# Mutations in a nanobody designed against PncC

The target is the nicotinamide-nucleotide amidohydrolase PncC from Alphaproteobacteria.

Target sequence: MFDTQLMGKAEEILSIGRERHLRIAAAESCTGGLIAALLTEIPGSSSVIGRSFVTYSNRAKREVLGVDVDILKEHGAVSEAVVRAMARNTFDMTTAHLTVAVSGIAGPGGGSDDKPVGTVHMATAMKDDVIHQCCQFGDIGRSAVRIATVHAATDMLLDRLKN

Starting nanobody, numbered sequentially along the chain: DVQLVESGGGVVQPGGSLRLSCVASGYPLGISAAGWYRQAPGKEREKVAHINILGLTIYADSAKGRFTISRDESKNTVYLQMNSLRPEDTAAYYCRALLLGSDDSYWGQGTLVTVSS

In silico complex, binder last:
Amino acid sequence: MFDTQLMGKAEEILSIGRERHLRIAAAESCTGGLIAALLTEIPGSSSVIGRSFVTYSNRAKREVLGVDVDILKEHGAVSEAVVRAMARNTFDMTTAHLTVAVSGIAGPGGGSDDKPVGTVHMATAMKDDVIHQCCQFGDIGRSAVRIATVHAATDMLLDRLKN
Amino acid sequence: DVQLVESGGGVVQPGGSLRLSCVASGYPLGISAAGWYRQAPGKEREKVAHINILGLTIYADSAKGRFTISRDESKNTVYLQMNSLRPEDTAAYYCRALLLGSDDSYWGQGTLVTVSS
């Protein structure tokens, strides 16, 4: 299902989470649940992964994650402002110690001049801060953009856990 | 016409309690998510509490441990229980709700809370 590299990263994330008694949650848009699927592929993941949200529509981001409608109207769903809110609100409404959120344009449609296909915003939240990253994966195919997002999101999660 | 009507505001002494209500009317499906906001004179409106469609809650740091948001789906009502009130809580309090099956988000008219000796 996932390649050896992703599985290795997921195993490391879960190992650190178990050792440090940390809980992790995800808020996914463009990945459609792939981050949660990766992490839950690891046996024993339920000690670290309690819940995640797939908020594929703007309505879901508002209803489930409490993302302000004004931010969505002003910046669009694929934006630093929205993905930061997704990560922060997920952290605030759950018992997670670390959350990750992703929102992007996997294509083939949906791109624009300022947000081309392959644009993905992601953020992680911990108690004291939110860290954001924007990736430009390019028009490499819908599935490839989604998998690249999973790679980058797991890298962000590992970075937060190791620091 | 969809209306959100807040009630329960008033004057209370420091350390007191108030329970705010926000009733949605004119919409058959009810509230999916809602929040309470407040605005003190000369200040920006700030979110105080939020409850999502699953019943999960978020609180501003200034409200944690003192305020509780809840809802009663059978009455299309959202509540804010405010305990241990402080003079700094003095503000107009507003309900904002997203209604089930609607893309629109609605504001109430506000209810005034005054905390003074």

All structures are predicted, and every outcome is computed from them rather than measured.

## 1. N52D and L56R

In the nanobody's CDR2, N52 hydrogen-bonds to the backbone of target V64, and L56 rests against target F53 and M93. With N52D and L56R, the modelled interface deteriorates sharply from that of the starting design, the current lead. No reliable binding mode emerges, possibly because both charges fit this largely nonpolar patch poorly.

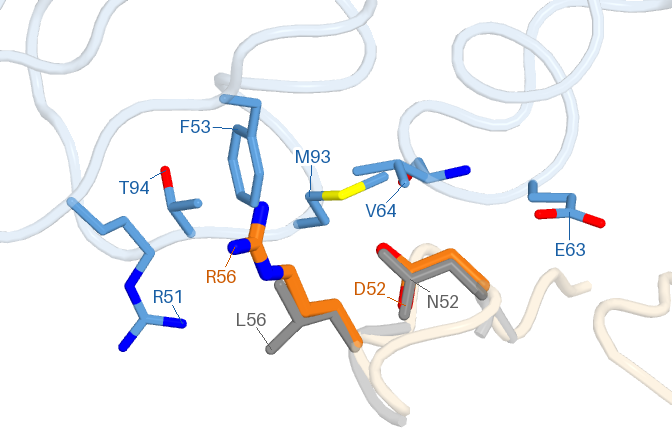
N52D and L56R overlaid on the earlier pose near target F53, V64 and M93, with old side chains gray, new ones orange and target residues blue. In every panel, a dashed line is a polar contact in that particular model; only those that persist from model to model count as bonds in the text.

## 2. S32Y and L56Y

S32Y replaces a CDR1 serine that hydrogen-bonds to target E63, and L56Y replaces the leucine against target F53 and M93. The variant comes out far behind in the prediction. Its placement is uncertain, and either ring may be too bulky for its site.

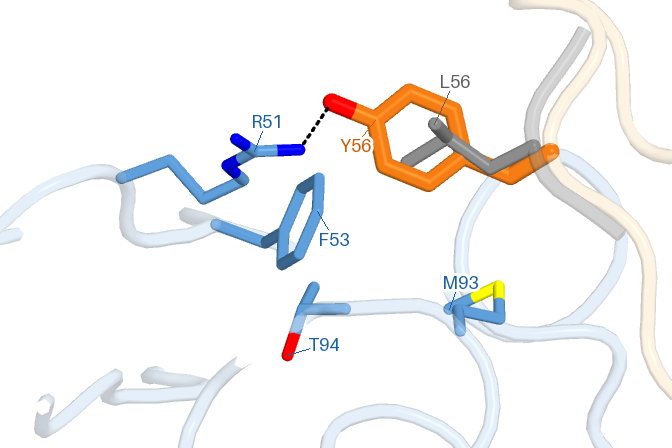
L56Y beside target R51, F53, M93 and T94.

## 3. N52S, L56S and T57S

N52S and L56S shorten the side chains touching target V64, F53 and M93, while T57S alters one that grazes target D92 and M93. The modelled interaction gets much weaker. S52 lacks the hydrogen bond to V64, S56 no longer reaches F53, and binder S32 loses target E63. Serines probably cover too little of this surface, despite new CDR3 contacts elsewhere.

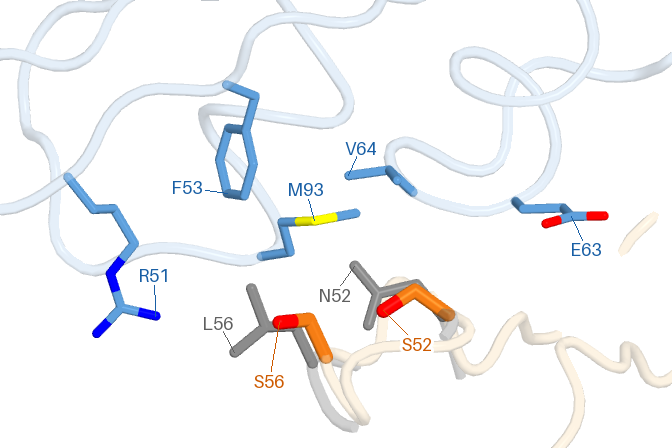
N52S and L56S near target F53, V64 and M93.

## 4. S32G and G101Y

S32G removes the hydroxyl bonded to target E63, and G101Y adds a ring where CDR3 only brushes target R59. By the score, this variant is far inferior. No dependable pose is found; the missing hydrogen bond or altered loop flexibility could be responsible.

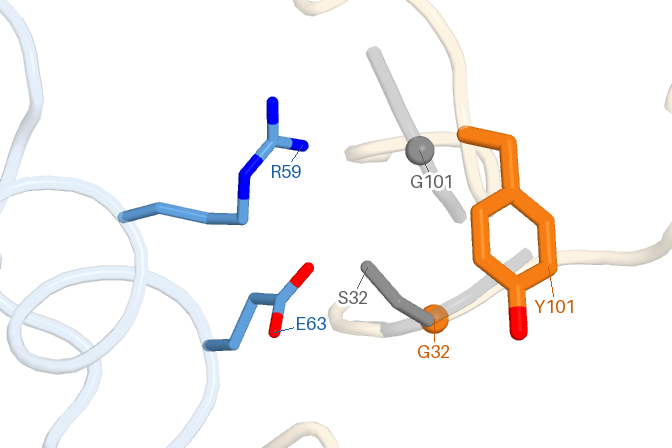
S32G and G101Y overlaid on the earlier pose near target R59 and E63.

## 5. L98Q and L100W

L98Q makes a residue lying against target R62 and E63 polar, and L100W enlarges one with no consistent target contact. The modelled interface deteriorates greatly. Q98 keeps the same neighbours, W100 finds no steady partner, and binder S32 loses its packing against E63. These modest changes do not explain so large a drop.

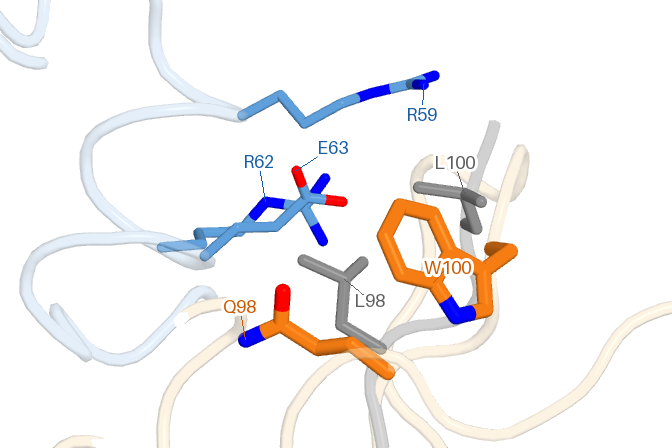
L98Q and L100W with target R59, R62 and E63.

## 6. I53T, L54V and L98I

Binder I53 touches target E63 and V64 and forms a main-chain hydrogen bond with E63; L54 grazes target F53, and L98 meets target R62 and E63. Combining I53T, L54V and L98I puts the variant far behind in the prediction. Its docking is unresolved, though new branching near the backbone at 54 and 98 might distort the loops.

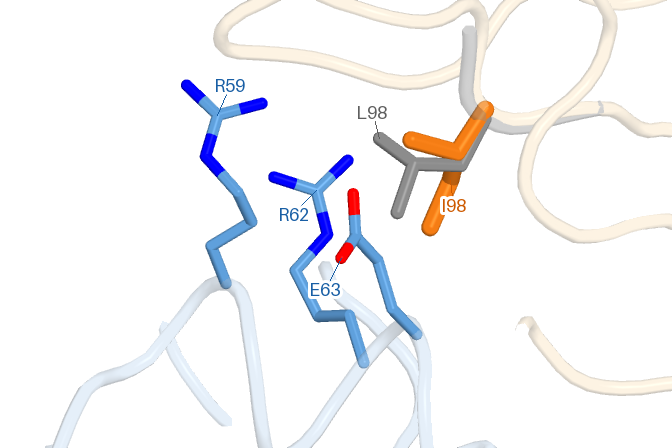
L98I overlaid on the earlier pose beside target R59, R62 and E63.

## 7. L54R, I58L and L98H

L54R puts a charge near target F53, I58L reshapes the contact with target N89, D92 and M93, and L98H replaces the leucine on target R62 and E63. The result is a much weaker modelled interaction. Without a trustworthy pose, the loss cannot be traced to any particular contact.

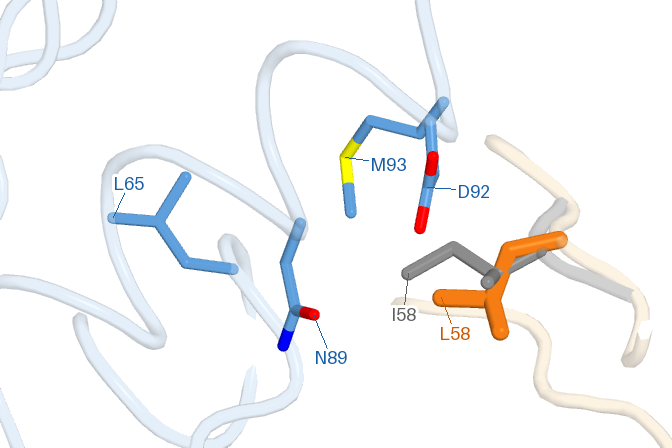
I58L overlaid on the earlier pose near target L65, N89, D92 and M93.

## 8. L100E and S105D

L100E and S105D add acids to CDR3, where L100 has no steady partner and S105 only skims target V69. The modelled interface improves, and this variant becomes the current lead. D105 forms a salt bridge with target R62 and packs against it and V69, while E100 lightly touches target R59. Binder L98 and L99 gain contacts with R59, and D104 pairs with target K73. Added negative charge plausibly suits these basic residues, although neither mutation is tested alone.

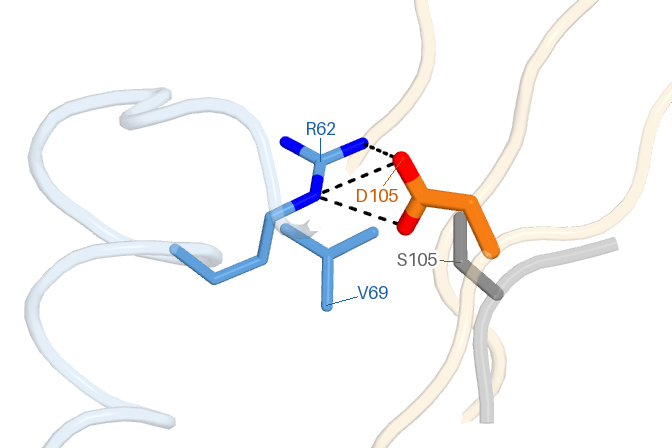
S105D beside target R62 and V69.

## 9. L98E and D105A

L98E changes the leucine against target R59, R62 and E63, and D105A removes the acid paired with R62. The variant is inferior to the current lead by the score. E98 takes over the salt bridge but sits near the like-charged E63, while A105 only grazes target V69. Repulsion and reduced packing may outweigh the replacement bridge.

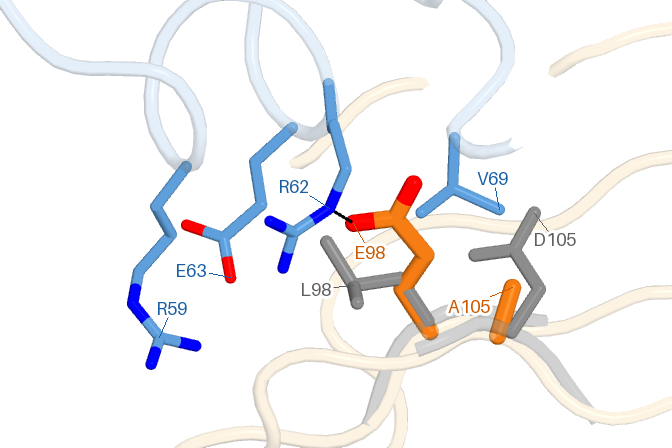
L98E and D105A among target R59, R62, E63 and V69.

## 10. I58V and L99W

I58V trims the side chain against target N89, D92 and M93, and L99W enlarges a residue whose backbone bonds to target R59. In the prediction, the pair comes out far behind. V58 loses N89 and binder D105 slips off target V69, while W99 keeps the backbone bond. Reach at 58 may matter, but the tryptophan could also disturb CDR3.

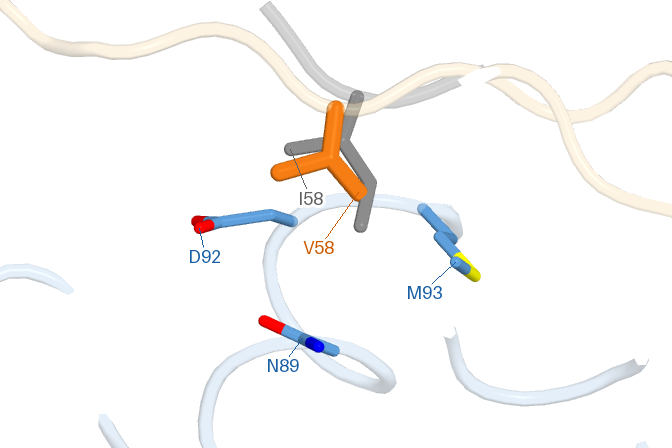
I58V beside target N89, D92 and M93.

## 11. S32T, I58L and L98P

S32T alters the serine now bonded to target R59 and E63, I58L the contact with target N89, D92 and M93, and L98P the contact with target R59, R62 and E63. The modelled interaction gets weaker. T32 loses the hydrogen bonds, L58 loses D92, and P98 retains only E63, suggesting a looser fit at each site.

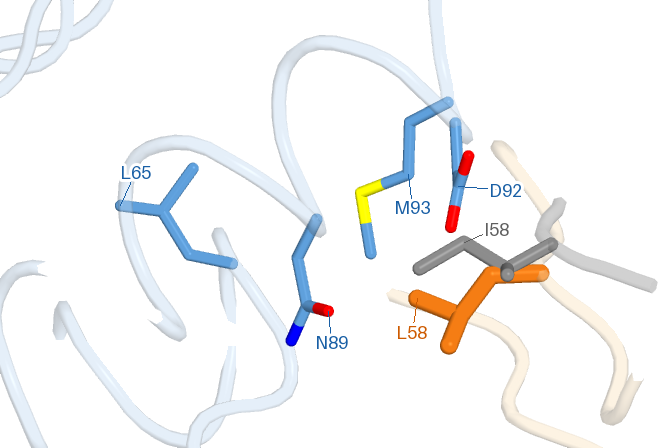
I58L with target L65, N89, D92 and M93.

## 12. R96K and D105Q

Binder R96 forms salt bridges with target D68 and D70 but lies near target R62, the partner of binder D105. After R96K and D105Q, the modelled interface deteriorates severely. No convincing pose remains. Glutamine cannot preserve the ionic pairing with R62, which may contribute, while the effect of lysine is unresolved.

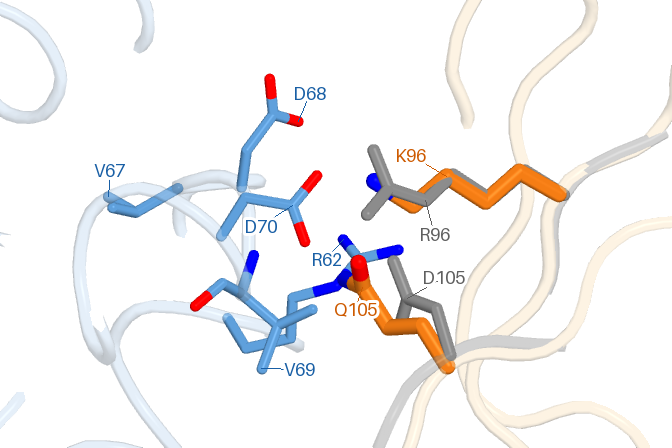
R96K and D105Q overlaid on the earlier pose near target R62, D68, V69 and D70.

## 13. N52D, L54Y and R96K

N52D changes the amide bonded to target V64, L54Y the leucine skimming target F53, and R96K the arginine paired with target D68 and D70. This combination is far inferior by the score. Its placement is unreliable, but aspartate lacks asparagine's hydrogen-bond donor, a possible liability shared with variant 1.

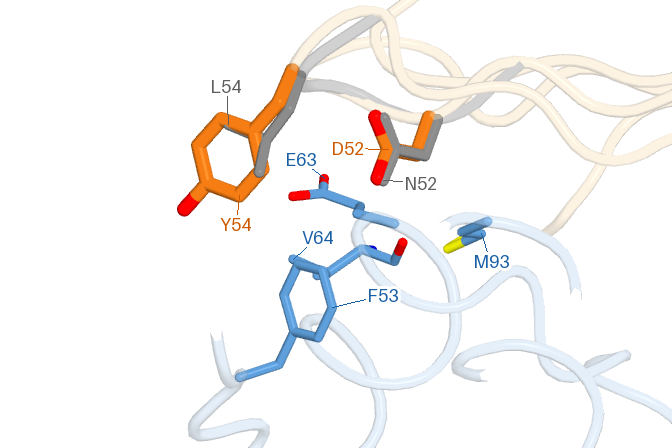
N52D and L54Y near target F53, E63, V64 and M93.

## 14. L56I and E100Y

L56I moves the branch point of the side chain on target F53 and M93, and E100Y replaces the acid brushing target R59. The variant comes out behind the current lead in the prediction. I56 retains only M93, and Y100 remains peripheral. Either leucine's shape or the charge near R59 could be what is missed.

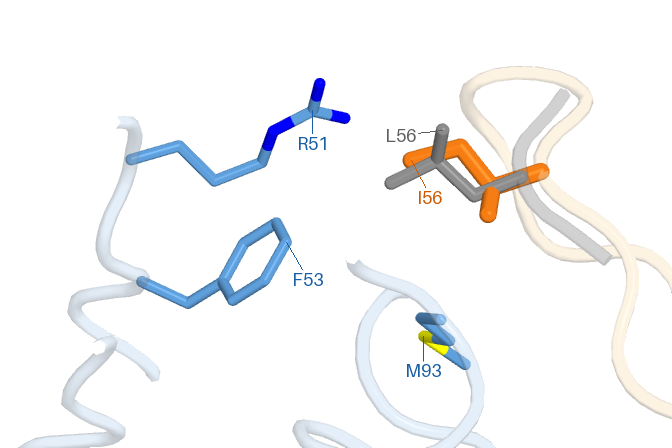
L56I beside target R51, F53 and M93.

## 15. H50F and S102T

H50F exchanges the ring lying on target G66, and S102T adds a methyl to a residue whose backbone bonds to target R59. The modelled interaction gets stronger, and both mutations join the current lead. Those contacts persist, while binder D105 loses its packing against target V69. The contacts do not explain the gain, though a less polar ring may sit better over glycine.

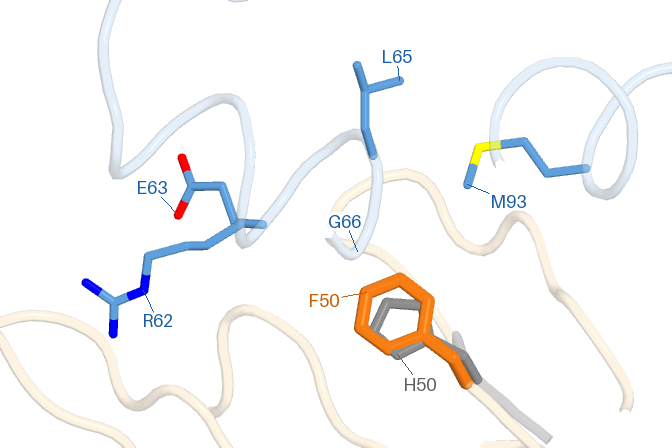
H50F near target L65, G66 and M93.

## 16. L54F, I58M and R96Y

L54F enlarges the residue grazing target F53, I58M lengthens the one against target N89, D92 and M93, and R96Y removes the charge paired with target D68 and D70. The variant comes out ahead in the prediction and becomes the current lead. F54 meets target V64, M58 additionally reaches target G66, and binder N52 and L56 gain target M93 and R51, respectively. Y96 only brushes target R62 and V69, and the salt bridges from binder positions 96 and 104 disappear. Broader CDR2 packing may compensate, though the mutations' effects cannot be separated.

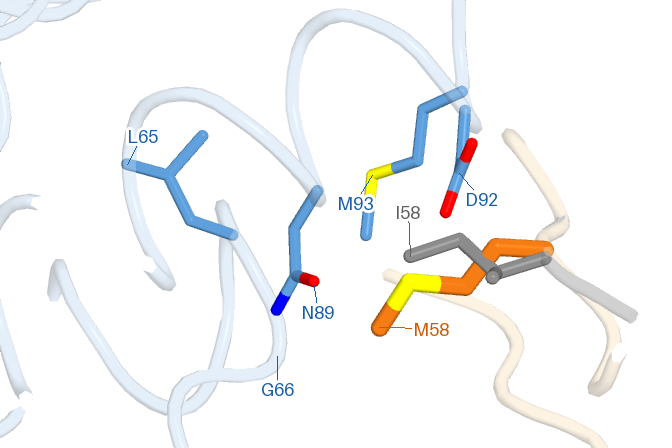
I58M among target L65, G66, N89, D92 and M93.

## Final design and target preferences

Variant 16 is the best overall and is far superior to the start by the score. It carries H50F, L54F, I58M, R96Y, L100E, S102T and S105D.

Final sequence: DVQLVESGGGVVQPGGSLRLSCVASGYPLGISAAGWYRQAPGKEREKVAFINIFGLTMYADSAKGRFTISRDESKNTVYLQMNSLRPEDTAAYYCYALLEGTDDDYWGQGTLVTVSS

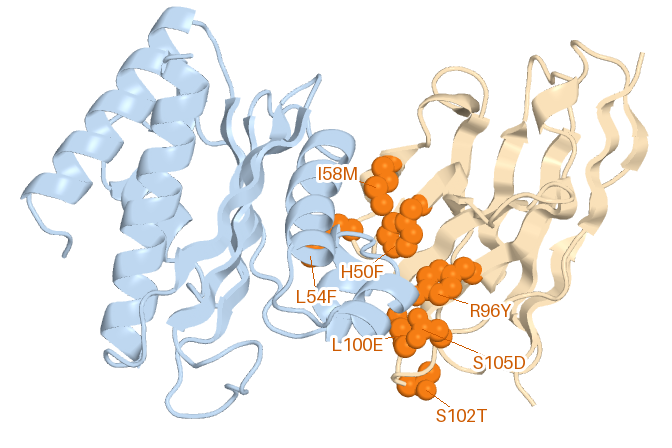
The final complex, with the target pale blue, the binder pale orange and side chains that differ from the start as orange spheres.

The predictions favor broad nonpolar coverage of target F53, V64, G66 and M93, supplied by binder rings at 50 and 54, leucine at 56 and a long side chain such as methionine at 58. They also favor an acidic CDR3, with D103 facing target R59, D105 facing target R62, and L98 packed against target R62 and E63.

Hydrogen bonds appear to position these surfaces: binder S32 and the I53 backbone engage target E63, N52 engages the target V64 backbone, and the L99 and T102 backbones engage target R59. Framework Y37 and K47 contact target D68 in the final model, where arginine at binder position 96 is dispensable.

Every variant that replaces binder S32, N52, L56, L98 or D105 falls behind, although always with other mutations present. Within that limit, the predictions favor keeping those residues and avoiding charged or shortened side chains on the CDR2 contact face, as well as an acid next to target E63.